# Shaping a nanobody against a bacterial DUF695 domain

An exposed leucine sits on a strand of the target, a bacterial DUF695 domain-containing protein, just past two aspartates separated by a glycine. A 117-residue nanobody (VHH) lies across this strand and a nearby helix.

Target: MFLEQAVIVYLRLNDGQFGTLREHEPVRALEERLEQAVGSASVGEFDGDLFGEGECVLYMYGPDAERLFAVIEPILKSSHVAAGGYAIKRFGEAADPSAKEIRVTW

Starting nanobody: QVQLAESGGGLVQPGGSLRLSCSASGGIYRIFAMGWYRQAPGKQRELVASISKRRIERTNYADSVKGRFTISRDNVEKRVYLEMNNLKPEDTAVYYCNARAIYYDYWGQGTQVTVSS

Folding the sequences together gives this model.
């Protein structure tokens, strides 16, 4: 049985609510790298972002959150906009209350 | 190229309500999220509310509007709404619709909301 897992990345923004225009371009550049890497490695799908509350949240989904994170971790480490952020690896579907979640940093 | 059409702005008394609507048309890029930003005179543009357009619906609100404003989306169409209740003079601003895609940010032309006696 295939269960959708996730890696949800939380980027911290310097300007409290939604970040500065200076932060938006590096976030877009990071998203493009993540989309390409995740797709090329066939580990899942990059499914967009959401700005707010001092964060930019990036959503990635796939059958194996460990493999998904392993592919994106080098990219996060090399990205200035990802410094100080964290991710949640979710080992199950969002609606499953028993799905384990592990917080990771880089 | 995506076009954003905004409506629902206007003049209202303190404590009143307004509903903003924004629809996205055109373009070939997937829209990941939509939202409302506002800009009051002498201030920078700030996030009011945002909502994801994919998989699991998620929303964010500025602290100043939590409990008074509600963002929602039409599941069938590329449309987003902002229900604004208990409006205050400090909510006076030009409200902009925003749509985010992997390669582009799209912005509406803005709609004026004025809260005054």
């Amino acid at each position: 049985m295939f269960l959708e897992q996730a890696v949800i990345v939380y980027l911290r923004l310097n300007d409290g609510q939604f970040g500065t225009l200076r932060e938006h371009e590096p976030v877009r550049a990071l998203e493009e790298r993540l989309e390409q890497a995740v797709g090329s490695a066939s580990v899942g799908e990059f499914d967009g972002d959401l700005f707010g509350e001092g964060e930019c949240v990036l959503y990635m989904y796939g059958p194996d959150a460990e493999r998904l994170f392993a592919v994106i971790e080098p990219i996060l480490k090399s990205s200035h906009v990802a410094a100080g952020g964290y991710a949640i690896k979710r080992f199950g579907e969002a609606a499953d209350p028993s799905a384990k979640e592990i917080r990771v940093t880089w | 190229q995506v076009q954003l059409a905004e409506s629902g702005g206007g003049l209202v008394q303190p404590g009143g309500s307004l509903r903003l609507s924004c629809s996205a048309s055109g373009g070939i890029y997937r829209i990941f999220a939509m939202g409302w930003y506002r800009q009051a005179p002498g201030k920078q543009r700030e996030l009011v509310a945002s909502i994801s357009k994919r998989r699991i619906e998620r929303t964010n609100y500025a602290d100043s509007v939590k409990g008074r404003f509600t963002i929602s989306r039409d599941n069938v169409e590329k449309r987003v709404y902002l229900e604004m209740n208990n409006l205050k003079p400090e909510d006076t601003a030009v409200y902009y619709c925003n749509a985010r895609a992997i390669y582009y940010d799209y912005w509406g032309q803005g709609t004026q909301v004025t809260v005054s006696s």

All structures and binding changes here are computed predictions, not laboratory observations. Numbering is sequential along each chain, and residues are the nanobody's unless marked as the target's. Each candidate is made from the baseline, the best design so far, and compared with it.

## CDR2 and CDR3 on the sheet and helix

R58 in CDR2 rests against target Y59. Can R58D be made without a predicted loss of binding?

Result: No, predicted binding drops sharply, and the model cannot place the nanobody reliably. Turning a positive charge negative is probably costly against such an acidic surface.

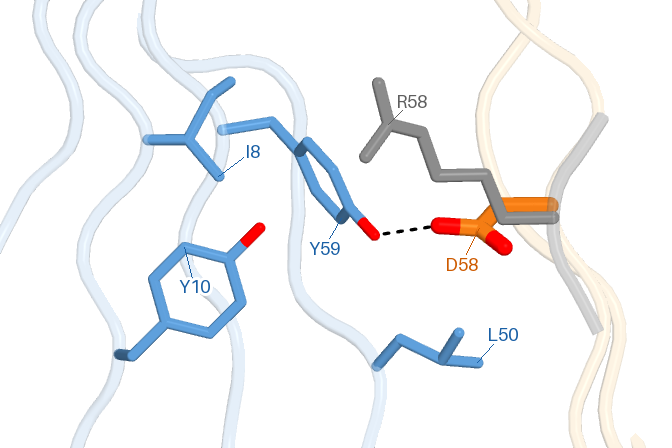
R58D near target L50 and Y59, with the old side chain gray, the new one orange and target residues blue. These views use one predicted model apiece and draw its polar contacts as dashes; the text goes by what most predictions agree on, which may be fewer bonds.

R100 in CDR3 forms salt bridges with target E31 and D49 and touches F51, close to the target's like-charged R28. How does R100K change predicted affinity?

Result: It falls steeply, with no dependable pose. Lysine keeps the charge, which suggests that arginine's reach and flat, hydrogen-bonding guanidinium group matter.

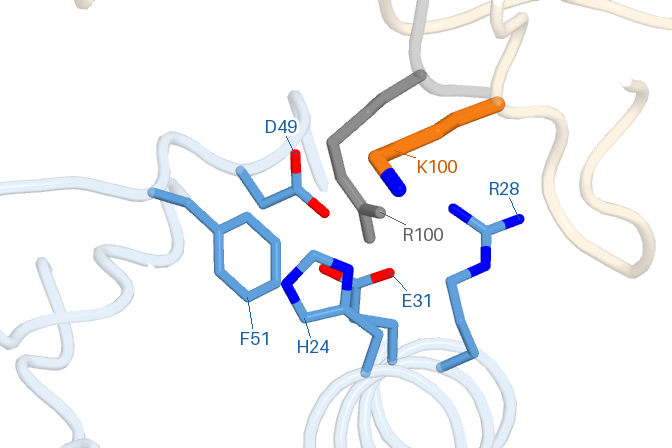
R100K beside target E31, D49 and F51.

Y103 in CDR3 leans on E32 of the target helix. Is Y103T predicted to enhance affinity, reduce it or be neutral?

Result: It reduces predicted affinity, and the placement becomes uncertain. Threonine may be too short to reach the helix.

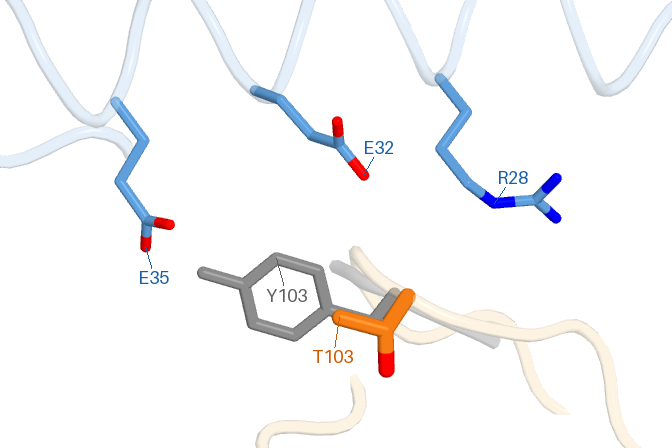
Y103T near target R28, E32 and E35.

I56 in CDR2 touches A94 in a target loop. Is I56D expected to preserve binding?

Result: Yes, predicted binding improves, and this becomes the baseline. D56 lies against target Y59 and Y61, hydrogen-bonds to the latter and forms a salt bridge with target R90. An acid likely suits this positive spot on a largely negative face. Nearby, K53 replaces R54 at target D47, and R58 pairs with target E55.

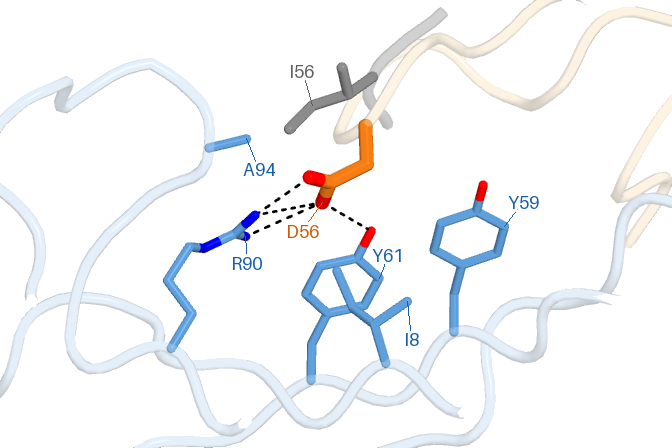
I56D among target Y59, Y61, R90 and A94.

Y103 now touches target E32 and hydrogen-bonds to E35, while Y104 grazes target R28. What do Y103K and Y104D together do to predicted affinity?

Result: They raise it, and both are carried forward. K103 only brushes target R28 and E32, and D104 only R28. Charges complementary to the helix may help, but these faint contacts explain little, and neither mutation can take sole credit.

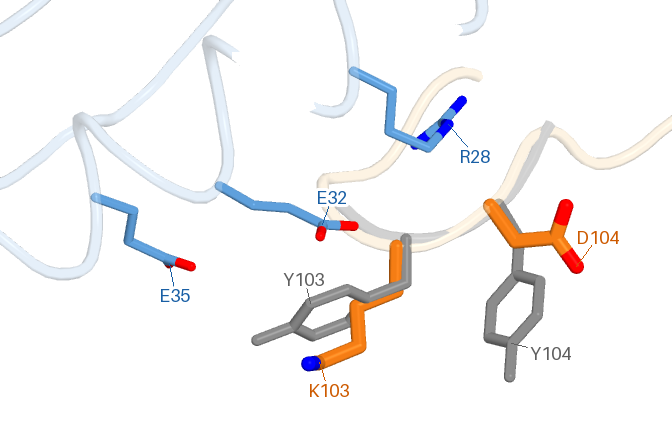
Y103K and Y104D facing target R28, E32 and E35.

In this baseline, R58 lies on target L50 and forms a salt bridge with E55. Is R58D predicted to be enhancing, reducing or neutral here?

Result: Strongly reducing in the model, so the baseline stands. D58 still touches target L50, but the salt bridge goes, as does N60's hydrogen bond to the backbone of target F51. The target's E55 probably repels the new acid.

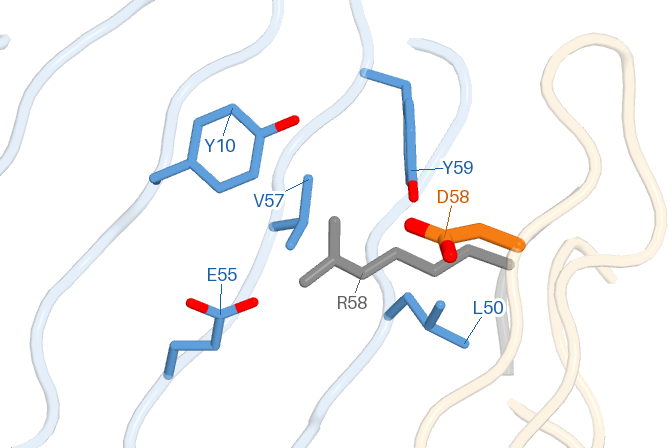
R58D near target L50, E55 and V57.

## CDR1 and the central strand

F32 in CDR1 covers the target strand from F46 to D49. Can F32G be made without weakening predicted binding?

Result: Yes, predicted binding improves, and G32 is kept. Glycine makes no lasting contact, but A33 now meets target L50, S52 meets target Y59 and R58 meets target V57, although CDR3 gives up contacts with target E31 and E32. Removing the ring may let neighbouring residues settle onto the sheet.

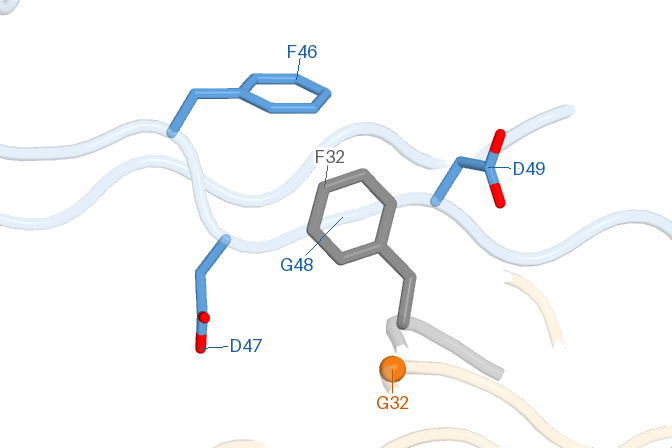
F32G over target F46, D47, G48 and D49.

R30 in CDR1 has no lasting target contact, while D56 engages target Y59, Y61 and R90. How do R30S and D56I affect predicted affinity?

Result: It drops heavily, and no reliable pose emerges. Isoleucine cannot make aspartate's polar bonds, a plausible cause, though R30S may contribute.

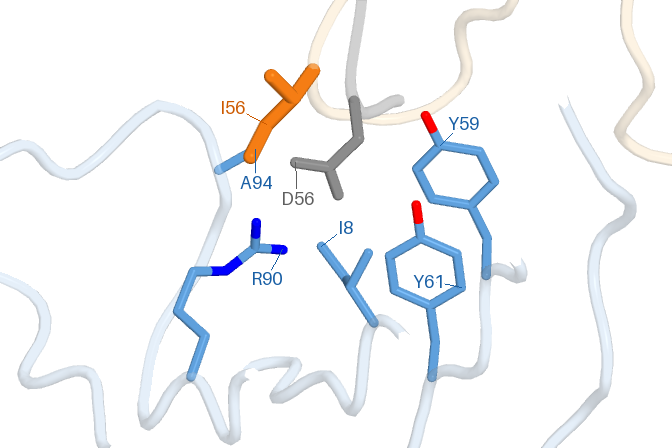
D56I, laid onto the earlier design's pose, near target Y59, Y61 and R90.

A33 in CDR1 touches target L50. Does the model class A33Y as enhancing, reducing or neutral?

Result: Predicted affinity is greatly reduced. Y33 still touches target L50, but R58 leaves target V57, R100 no longer lies against target D49, and N60 loses its bond to target F51. The ring probably crowds a closely fitted spot.

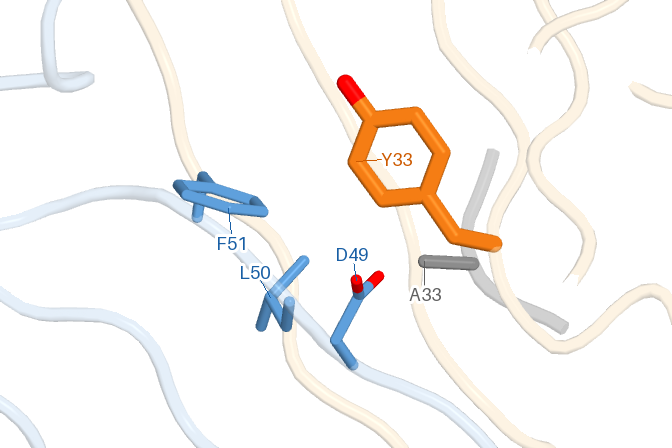
A33Y beside target D49, L50 and F51.

R100 now lies against target D49 and F51, with a salt bridge to D49. Should binding be expected to survive R100M?

Result: No, a large loss is predicted, with no trustworthy placement. Methionine is long but uncharged. Taken with lysine, this suggests that neither length nor charge alone suffices.

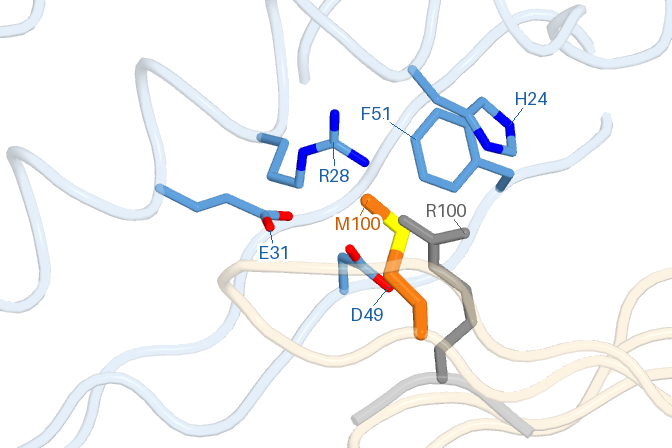
R100M near target E31, D49 and F51.

## CDR2 along the sheet

K53 in CDR2 forms a salt bridge with target D47, and K103 skims target R28 and E35. How do K53I and K103Q change predicted affinity?

Result: They leave it about the same, and neither is kept. I53 makes no stable contact, while Q103 hydrogen-bonds to target E35. R54 takes over the salt bridge to target D47, which may offset the lost lysine.

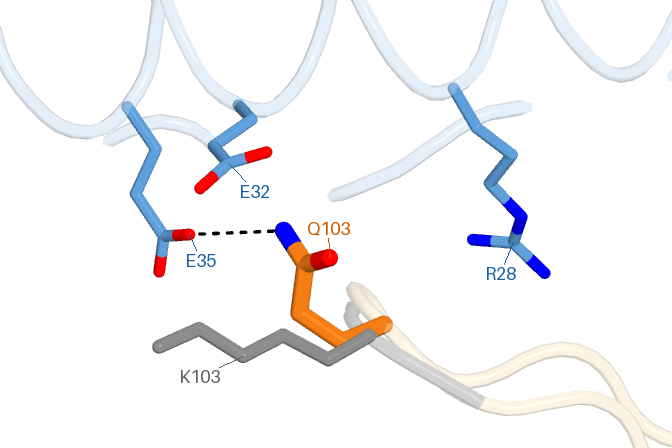
K103Q facing target R28, E32 and E35.

S50 in CDR2 hydrogen-bonds to the backbone of target F51, and D56 engages target Y59, Y61 and R90. Are S50R and D56A together predicted to enhance, reduce or preserve affinity?

Result: Predicted affinity is much reduced, and the pose is unresolved. Arginine may not fit where serine approaches the backbone, and alanine cannot pair with target R90. Either could be responsible.

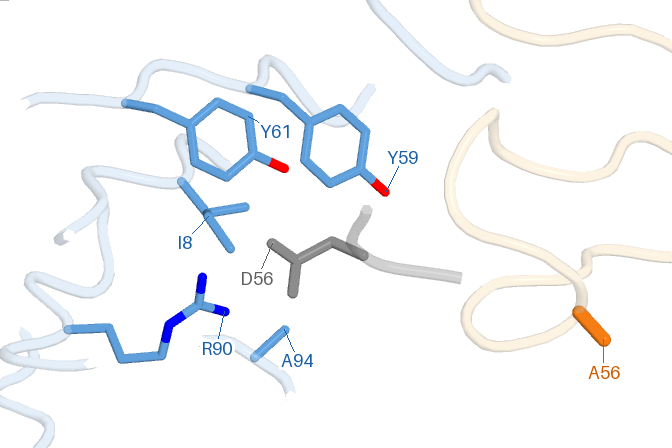
D56A, laid onto the earlier design's pose, near target Y59, Y61 and R90.

R58 now spans target L50 and V57 and pairs with E55. Can R58Y be made without a predicted cost?

Result: No, the predicted cost is large. Y58 retains only target L50, and framework residues N60 and Y61 lose hydrogen bonds to target F51 and E53. A ring offers a nonpolar surface but apparently cannot replace the charged tip.

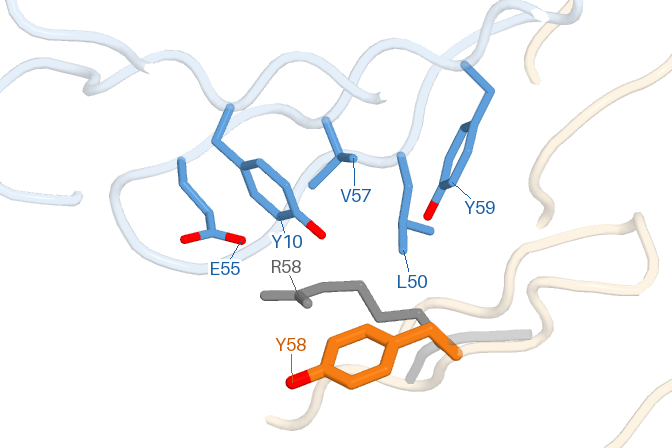
R58Y near target L50, E55 and V57.

K53 pairs with target D47, and R58 with target E55. What happens to predicted affinity with K53N and R58I?

Result: It falls a long way. N53 has no lasting contact, I58 touches target L50 and Y59, and the same framework hydrogen bonds disappear. The other substitutions of R58 make it the likelier cause, though this pair cannot prove it.

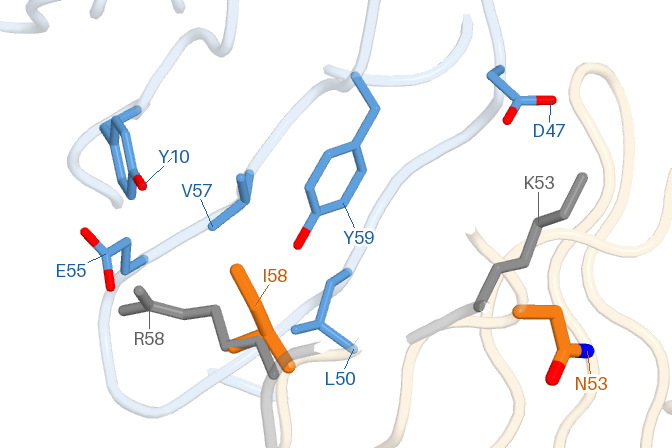
R58I and K53N near target D47, L50, E55 and Y59.

## The acidic patch and the helix edge

R55 in CDR2 forms salt bridges with target E4, E45 and D47. I102 in CDR3 touches target F46, and its backbone hydrogen-bonds to target R28. Is R55A with I102L predicted to be enhancing, reducing or neutral?

Result: Reducing in the model, so neither is kept. L102 preserves those contacts and adds target E35, while A55 makes no persistent contact. R54 picks up the target's acids, but D56 loses target Y59 and Y61. Disruption of CDR2 seems the likelier explanation.

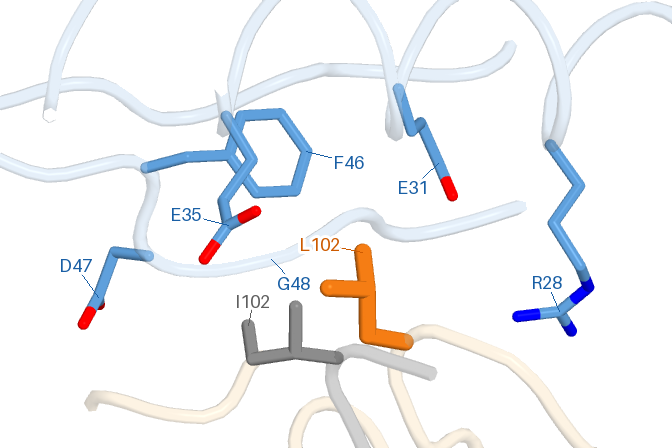
I102L near target R28, E35 and F46.

R30 holds no stable target contact, while R100 meets target D49 and F51. Is binding expected to hold with R30Y and R100Y?

Result: No, predicted binding drops markedly, and the model finds no convincing pose. This fits a need for arginine at position 100, although R30Y is not tested separately.

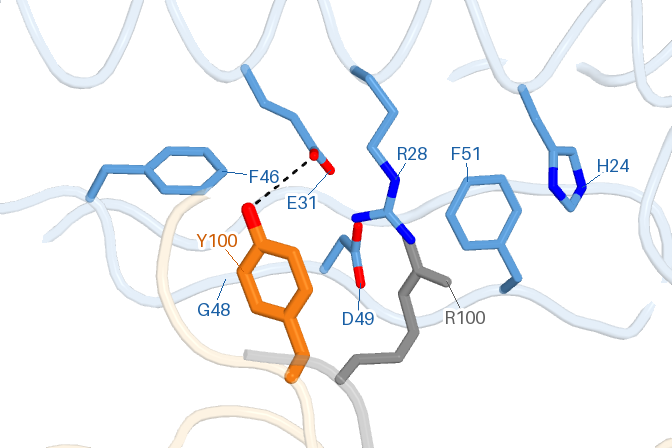
R100Y near target E31, D49 and F51.

K53 pairs with target D47, while I102 contacts target F46 and R28. How do K53M and I102D change predicted affinity?

Result: They raise it, and both join the baseline. M53 has no steady partner, and D102 sits near the like-charged target E35, so their own contacts do not explain the gain. It may come from R54, which now pairs with target D47 and hydrogen-bonds to the backbone of target D47 and D49.

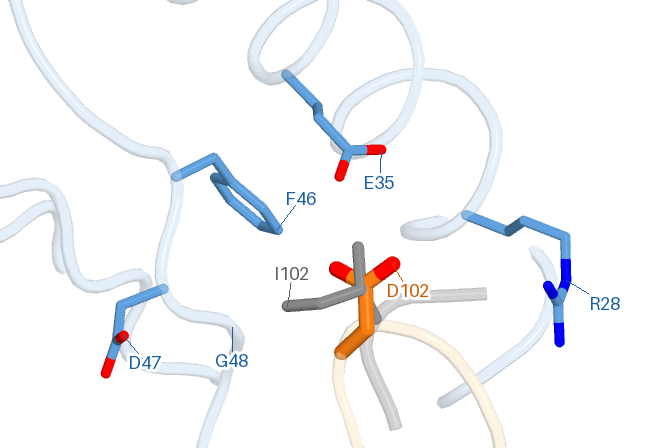
I102D near target R28, E35 and F46.

Alongside those bonds, R54 rests on target Y59 and Y61, which D56 also touches while pairing with target R90. Are R54I and D56G together predicted to be enhancing, reducing or neutral?

Result: Strongly reducing in the model, and the baseline stays. I54 only grazes target D47, G56 has no stable contact, and R100 loses target H24. R30 and R55 pair with target D47, apparently without making up the loss. The two mutations' shares cannot be separated.

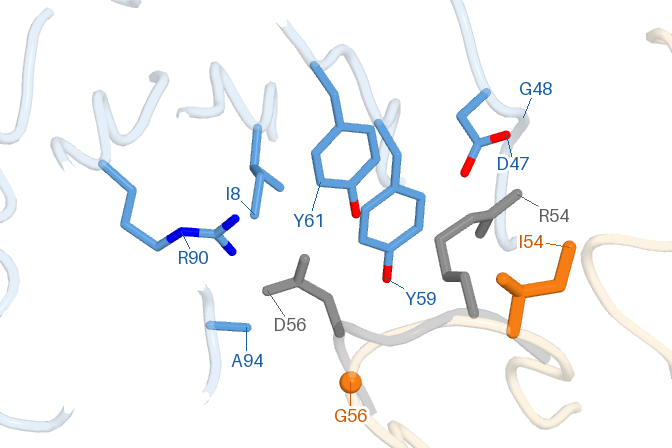
R54I and D56G near target D47, Y59, Y61 and R90.

## The whole interface

The best design carries F32G, K53M, I56D, I102D, Y103K and Y104D. It has a confidently modelled interface and is predicted to bind far better than the starting nanobody.

Final nanobody: QVQLAESGGGLVQPGGSLRLSCSASGGIYRIGAMGWYRQAPGKQRELVASISMRRDERTNYADSVKGRFTISRDNVEKRVYLEMNNLKPEDTAVYYCNARADKDDYWGQGTQVTVSS

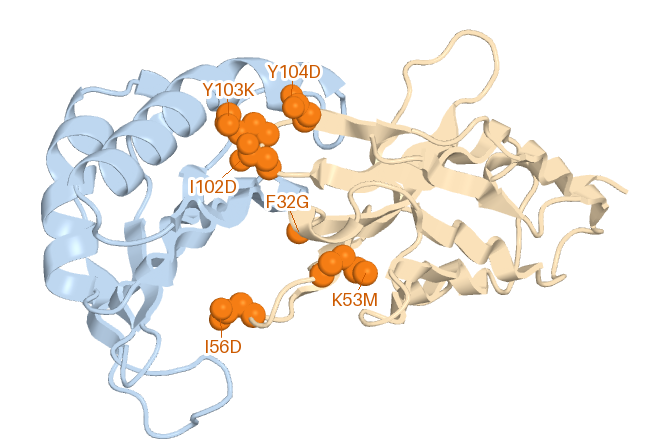
The final complex, with the target pale blue, the nanobody pale orange and side chains that differ from the start as orange spheres.

The predictions favor arginines placed against the target's acids. R100 bridges target E31 and D49, and R58 crosses target L50 and V57 to reach E55. R54 at target D47 and R55 at target E4 also appear useful, though neither is mutated alone. Position 56 favors aspartate, which meets target Y61 and R90. Along the helix, the favored pair is K103 and D104, which end up forming salt bridges with target E35 and R28, respectively.

Near the central strand, the predictions favor small side chains: glycine at 32, alanine at 33 and, less certainly, serine at 50. Position 53 needs no direct contact. They argue against replacing R58 or R100, even with lysine at 100, against removing the acid at 56, and against threonine at 103 or a bulky ring at 33.